# Minibinder variants against a bacterial B12-binding domain-containing protein

The binder covers a patch of loops and neighboring helices on a bacterial B12-binding domain-containing protein. This surface offers aromatic and nonpolar groups for packing, along with backbone available for hydrogen bonds.

Target sequence: MPDKKLRIIIAKIGCDIHERGALTLLRALQDGGMEVIYTGKYQTPEGVVKMAIEEDADAIALSDSTGSMRHIASSVVRALEKNGAPDIRLIAGGLIPKKDLPFLKKIGVTGNFGPGTPLPTIVDHIRAVSSKR

Starting binder, 75 residues: PSIEEILEDAYEELIEEADPEDLEDADENVLLFFLYEAVAQYGSPEARRAFIEAMEQDEERVRRLVRRLRARLRQ

All structures here are modeled, and every statement about binding is a prediction drawn from them, not a measurement.

At the start, binder helix 3 runs from target Thr66 and His71 to target Gly14, Cys15 and Tyr42, while helix 4 gathers mainly around that same Tyr42. Each round edits the reference, meaning the best design so far, and is compared with it.

## Helix 3 at target His71, and outlying helix 5

In round 1, with Phe33Val, predicted binding gets far worse. Binder Phe33 lies against target Gly14, His71 and Ile72, whereas valine only grazes target Ser68. The short, branched side chain probably cannot fill the space that the ring occupies.

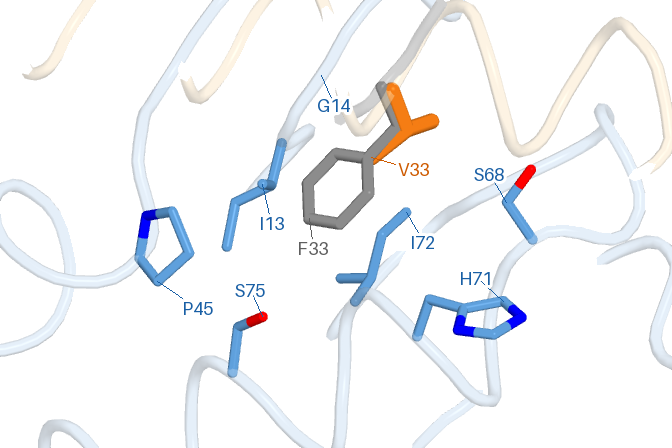
Phe33Val near target Gly14, Ser68, His71 and Ile72, with the old side chain gray, the new one orange and target residues blue. The close-ups each come from a single predicted structure, whose polar contacts are dashed; the description keeps to bonds found in a majority of the models.

In round 2, the Arg70Leu variant's predicted affinity increases. Neither side chain at this helix 5 position keeps a steady contact with the target, so the contacts do not explain the gain. Arg70Leu joins the reference.

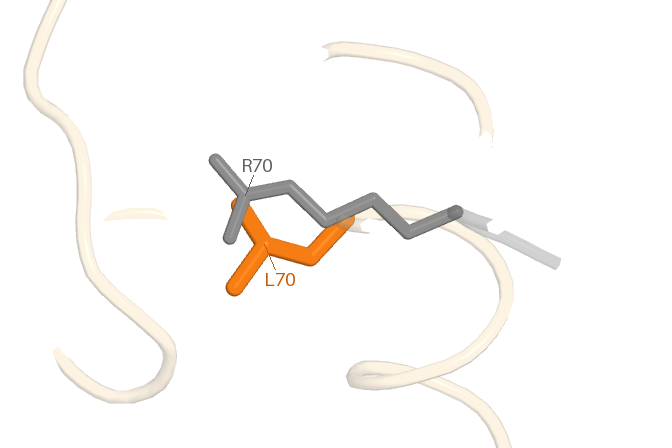
Arg70Leu, with no target residue near enough to be drawn.

Following Phe33Val in round 3, the target is expected to be bound far more weakly than by the new reference. Here the ring meets target Ile13, Pro45, His71 and Ile72, while valine reaches Gly14 and His71. Lost nonpolar packing is again the likely cost, and Phe33 stays.

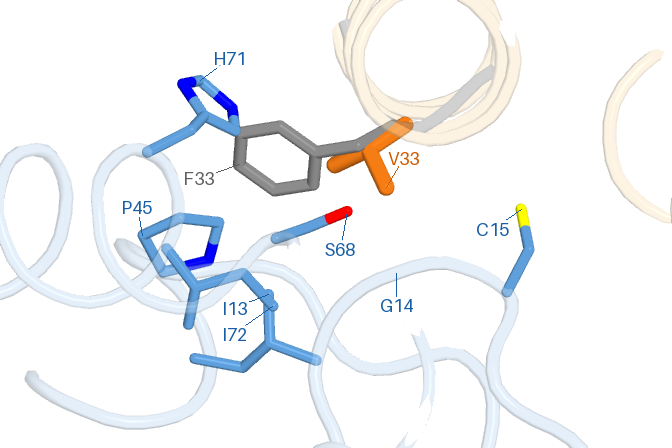
Phe33Val among target Ile13, Gly14, Pro45, His71 and Ile72.

## The target loops bearing Cys15 and Tyr42

For Tyr36Phe in round 4, the computed call is about the same binding. Both rings, on binder helix 3, rest against target Gly14, Cys15 and Tyr42, but phenylalanine loses the hydrogen bond to the Tyr42 backbone. This suggests that the ring matters more than its hydroxyl. The reference keeps Tyr36.

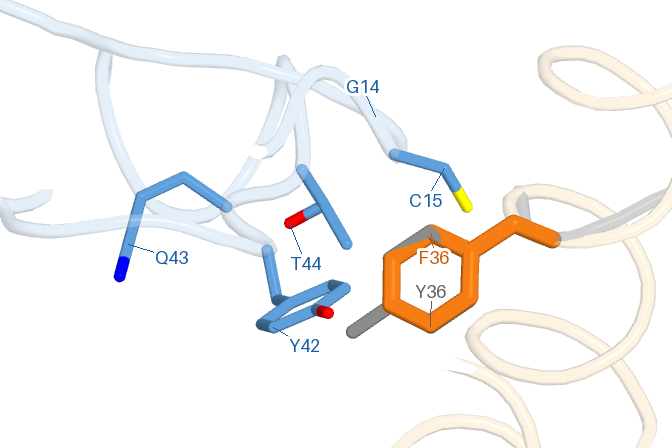
Tyr36Phe beside target Gly14, Cys15 and Tyr42.

Adding Met55Phe in round 5 is predicted to tighten binding. Methionine on binder helix 4 contacts only target Tyr42, while phenylalanine also reaches Cys15 and Ile17. Its broad, rigid ring plausibly helps by spanning both loops. The edit is carried forward.

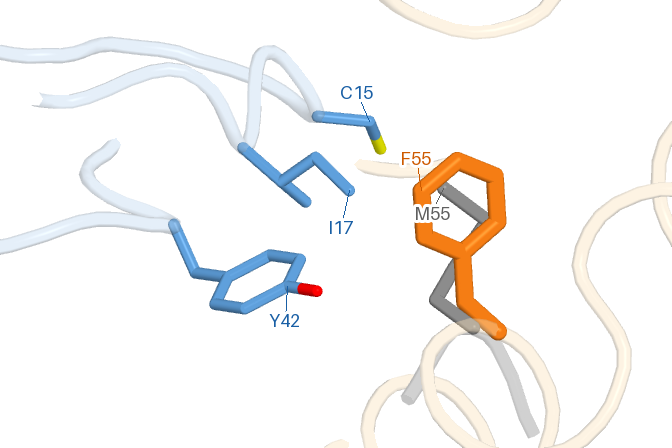
Met55Phe with target Cys15, Ile17 and Tyr42.

When it comes to Val30Ser/Tyr36Phe/Arg48Leu in round 6, modeled binding gets better. On helix 3, Ser30 only brushes target Ser68 and His71, where valine packs against His71. Binder positions 36 and 48 both give up hydrogen bonds to the target Tyr42 backbone, and Leu48 on helix 4 just skims target Thr44. Phe36 keeps the tyrosine's packing and extends it to target Gln43 and Thr44.

Elsewhere, binder Asp22 trades a salt bridge with target Arg78 for contact with His71, binder Glu37 gains a hydrogen bond to target Ser75, and binder Ala40 meets target Thr44. Binder Phe33 and Glu37 both leave target Pro45. The binder appears to settle differently, but no single edit can be credited. All three enter the reference.

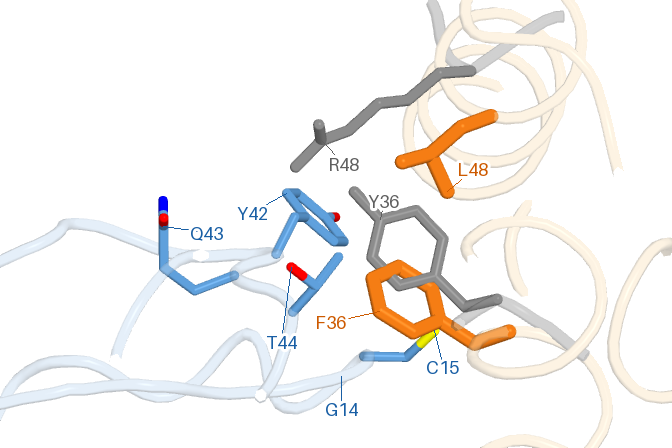
Tyr36Phe and Arg48Leu near target Gly14, Cys15, Tyr42, Gln43 and Thr44.

In round 7, the Ser30Gln/Ala40Gln/Phe55Trp variant's computed affinity drops sharply. Gln30 hardly reaches target Gly67 and Ser68. Gln40 on helix 3 exchanges packing against target Thr44 for a hydrogen bond to the Tyr42 backbone. Where Phe55 lies against target Cys15 and Tyr42, Trp55 hydrogen-bonds to the Cys15 backbone and contacts Ile17 and Tyr42.

Binder Phe33 gains target Gly14 and Ser68, but binder Phe36 loses target Gln43 and Thr44, and binder Glu37 loses its bond to target Ser75. The larger side chains may displace helix 3, though their effects cannot be separated. None is kept.

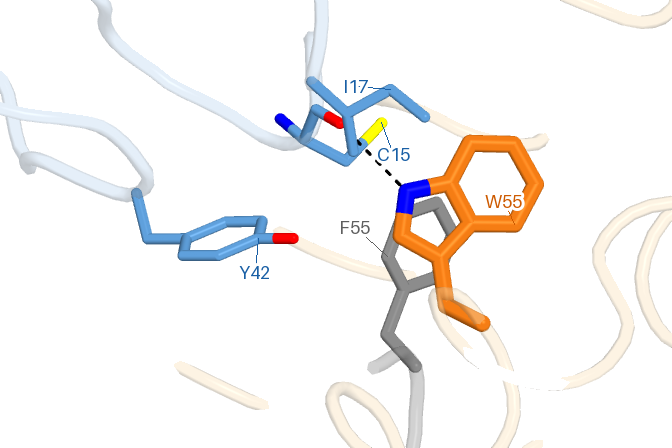
Phe55Trp beside target Cys15, Ile17 and Tyr42.

## The target loop at Thr66

Following Asn29Lys in round 8, the target is predicted to be bound less well than by the reference. Asn29 on binder helix 3 sits against target Thr66 and hydrogen-bonds to its backbone, whereas lysine contacts Gly67 instead. Binder Phe33 gains target Gly14, and binder Asp22 loses target His71. A short amide seems better suited to this backbone than a long, flexible cation, and Asn29 is retained.

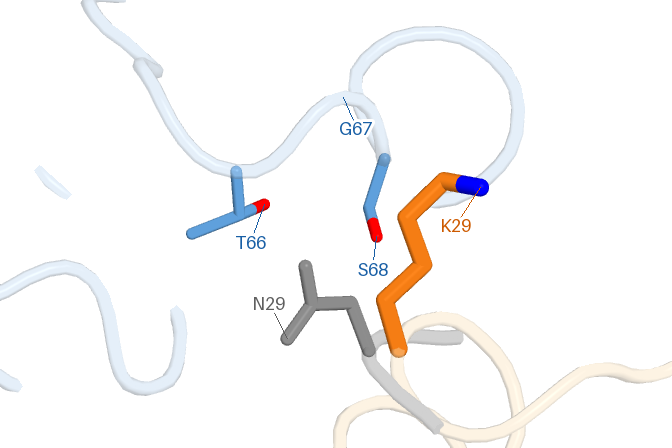
Asn29Lys next to target Thr66, Gly67 and Ser68.

## Helices 3 and 4 around target Cys15 and Tyr42

For Phe36Val/Leu48Tyr/Ile52Leu in round 9, the prediction is far worse binding. In the reference, Phe36 spans both target loops, Leu48 grazes target Thr44, and Ile52 leans on target Tyr42. The variant cannot be placed reliably on the target, so its contacts are unknown. Losing the ring at position 36 is a plausible cause, but it is not isolated here. The reference is unchanged.

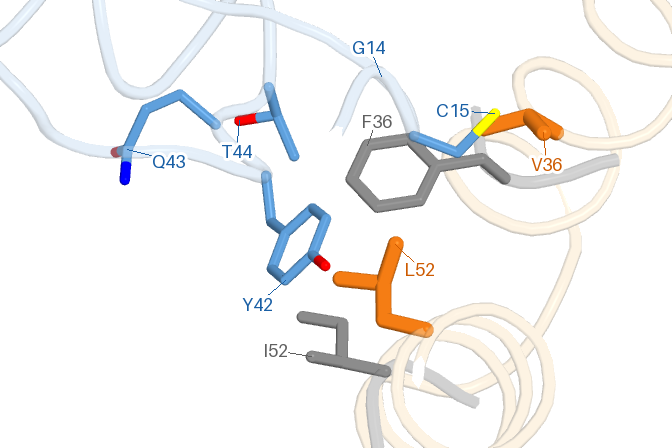
Phe36Val and Ile52Leu with target Gly14, Cys15, Tyr42, Gln43 and Thr44.

Adding Ile52Val in round 10 is expected to make little difference to binding. Both branched side chains on helix 4 contact target Tyr42, so isoleucine's extra carbon appears dispensable. Ile52 remains.

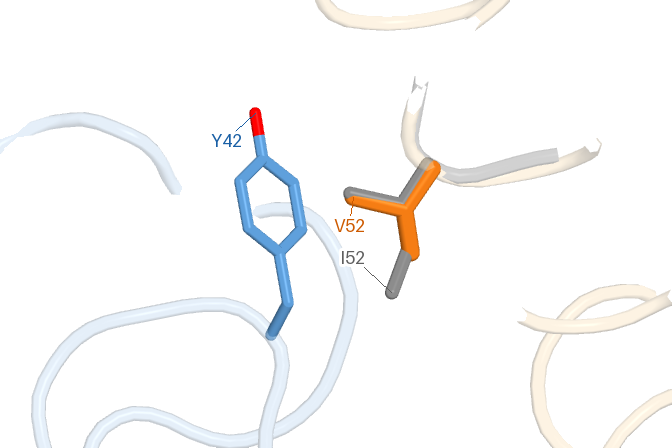
Ile52Val beside target Tyr42.

With Leu32Phe in round 11, predicted binding gets worse. Either residue on helix 3 touches target Cys15, but binder Asp22 loses target His71, and binder Glu56 loses its salt bridge with target Lys41. The bulkier ring finds no new partner and may disturb the wider fit, and it is not adopted.

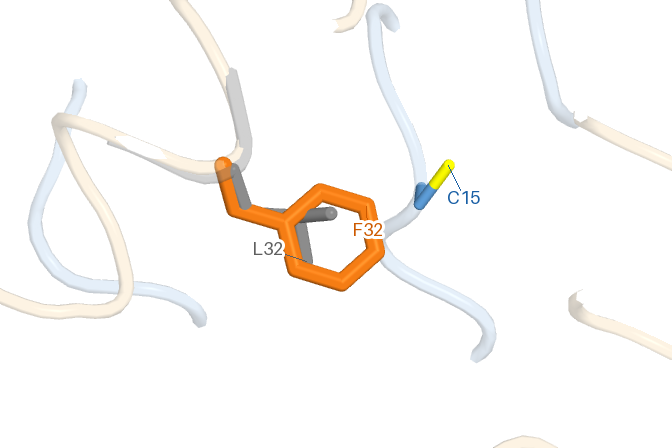
Leu32Phe beside target Cys15.

In round 12, the Glu56Asp variant's modeled affinity is roughly maintained. The shorter acid on helix 4 keeps the hydrogen bond and packing with target Tyr42 but loses the salt bridge to target Lys41. That bridge therefore seems to add little, and its loss alone is unlikely to explain round 11. The reference keeps Glu56.

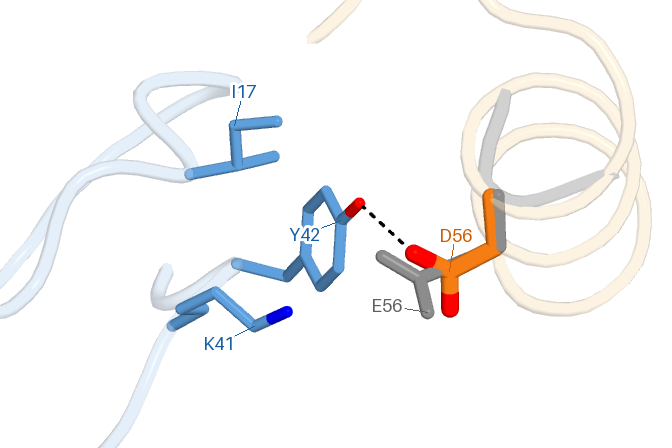
Glu56Asp with target Ile17, Lys41 and Tyr42.

Following Phe36Gln in round 13, the target is expected to be bound far less well than by the reference. Glutamine retains target Gly14 but loses Cys15, Tyr42, Gln43 and Thr44, while binder Phe33 gains target Pro45. A flexible polar chain apparently cannot replace the flat ring between the loops, so Phe36 stays.

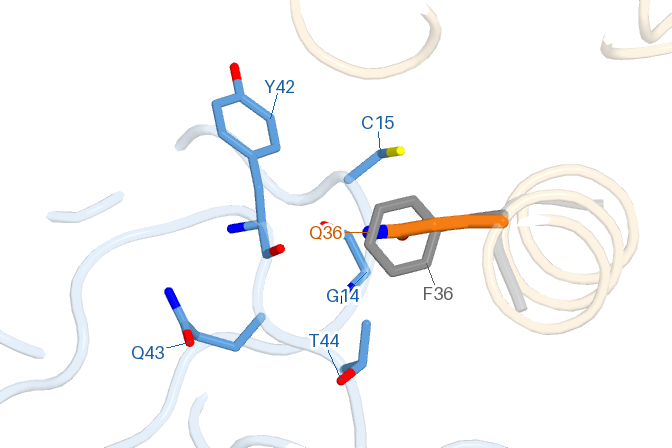
Phe36Gln among target Gly14, Cys15, Tyr42, Gln43 and Thr44.

## The target helix at His71 and Ser75, and the adjoining loops

For Asp22Thr in round 14, the computed call is essentially no difference. Aspartate on binder helix 2 rests against target His71, which threonine scarcely reaches. This contact appears to carry little weight, and the edit is not taken up.

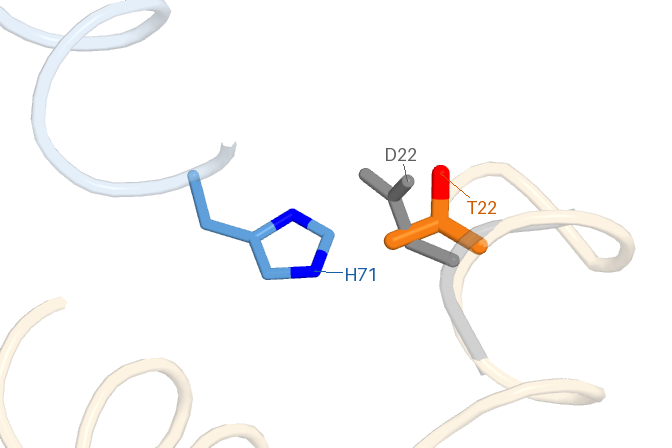
Asp22Thr near target His71.

Adding Glu37Asp in round 15 is predicted to leave binding about the same. Both acids on helix 3 hydrogen-bond to target Ser75, and aspartate also contacts target Pro45. Either length seems adequate to reach the serine. Glu37 remains.

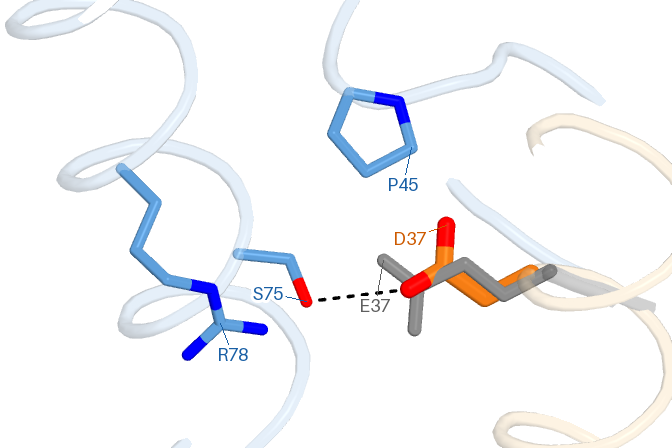
Glu37Asp with target Pro45, Ser75 and Arg78.

With Phe36Thr in round 16, modeled binding gets far worse. Phenylalanine covers target Gly14, Cys15 and Tyr42 through Thr44, while the threonine variant yields no dependable bound arrangement to compare. The result is consistent with a need for a ring here, and the edit is dropped.

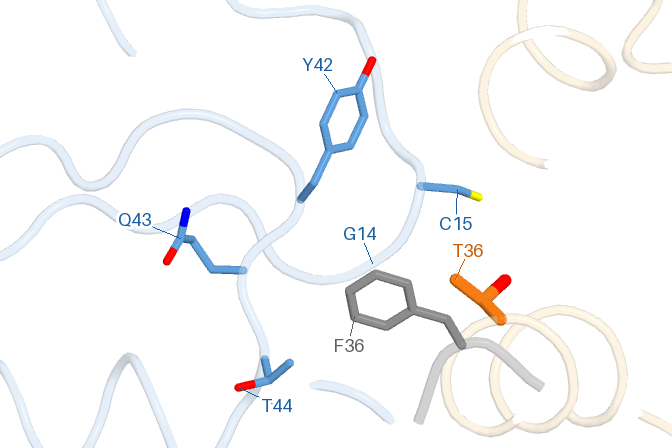
Phe36Thr with target Gly14, Cys15, Tyr42, Gln43 and Thr44.

## The whole interface

The best design is the round 6 variant, carrying Val30Ser/Tyr36Phe/Arg48Leu/Met55Phe/Arg70Leu. It is predicted to bind far better than the start, and its interface is modeled with confidence.

Final sequence: PSIEEILEDAYEELIEEADPEDLEDADENSLLFFLFEAVAQYGSPEALRAFIEAFEQDEERVRRLVRRLLARLRQ

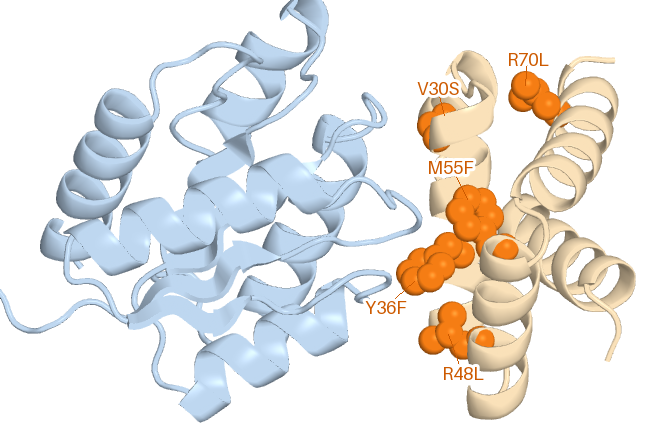
The final complex, with the target pale blue, the binder pale orange and side chains that differ from the start as orange spheres.

The predictions favor aromatic rings at three binder positions: Phe33 against target Ile13, His71 and Ile72, and Phe36 and Phe55 across the target loops bearing Cys15 and Tyr42. Tyrosine serves about as well at position 36 when compared directly. They also favor asparagine over lysine at position 29, where it bonds to the target Thr66 backbone, and leucine over phenylalanine at position 32. Binder Phe34 and Phe51 contact target His71 and Cys15, respectively, but are untested.

Binder positions 22, 37, 52 and 56 tolerate the modest changes tried, and Leu70 is favored without a steady target contact. The predictions argue most strongly against valine at position 33, against small or polar nonaromatic residues at position 36, and against enlarging positions 30, 40 and 55 together, even when that adds hydrogen bonds to the target backbone.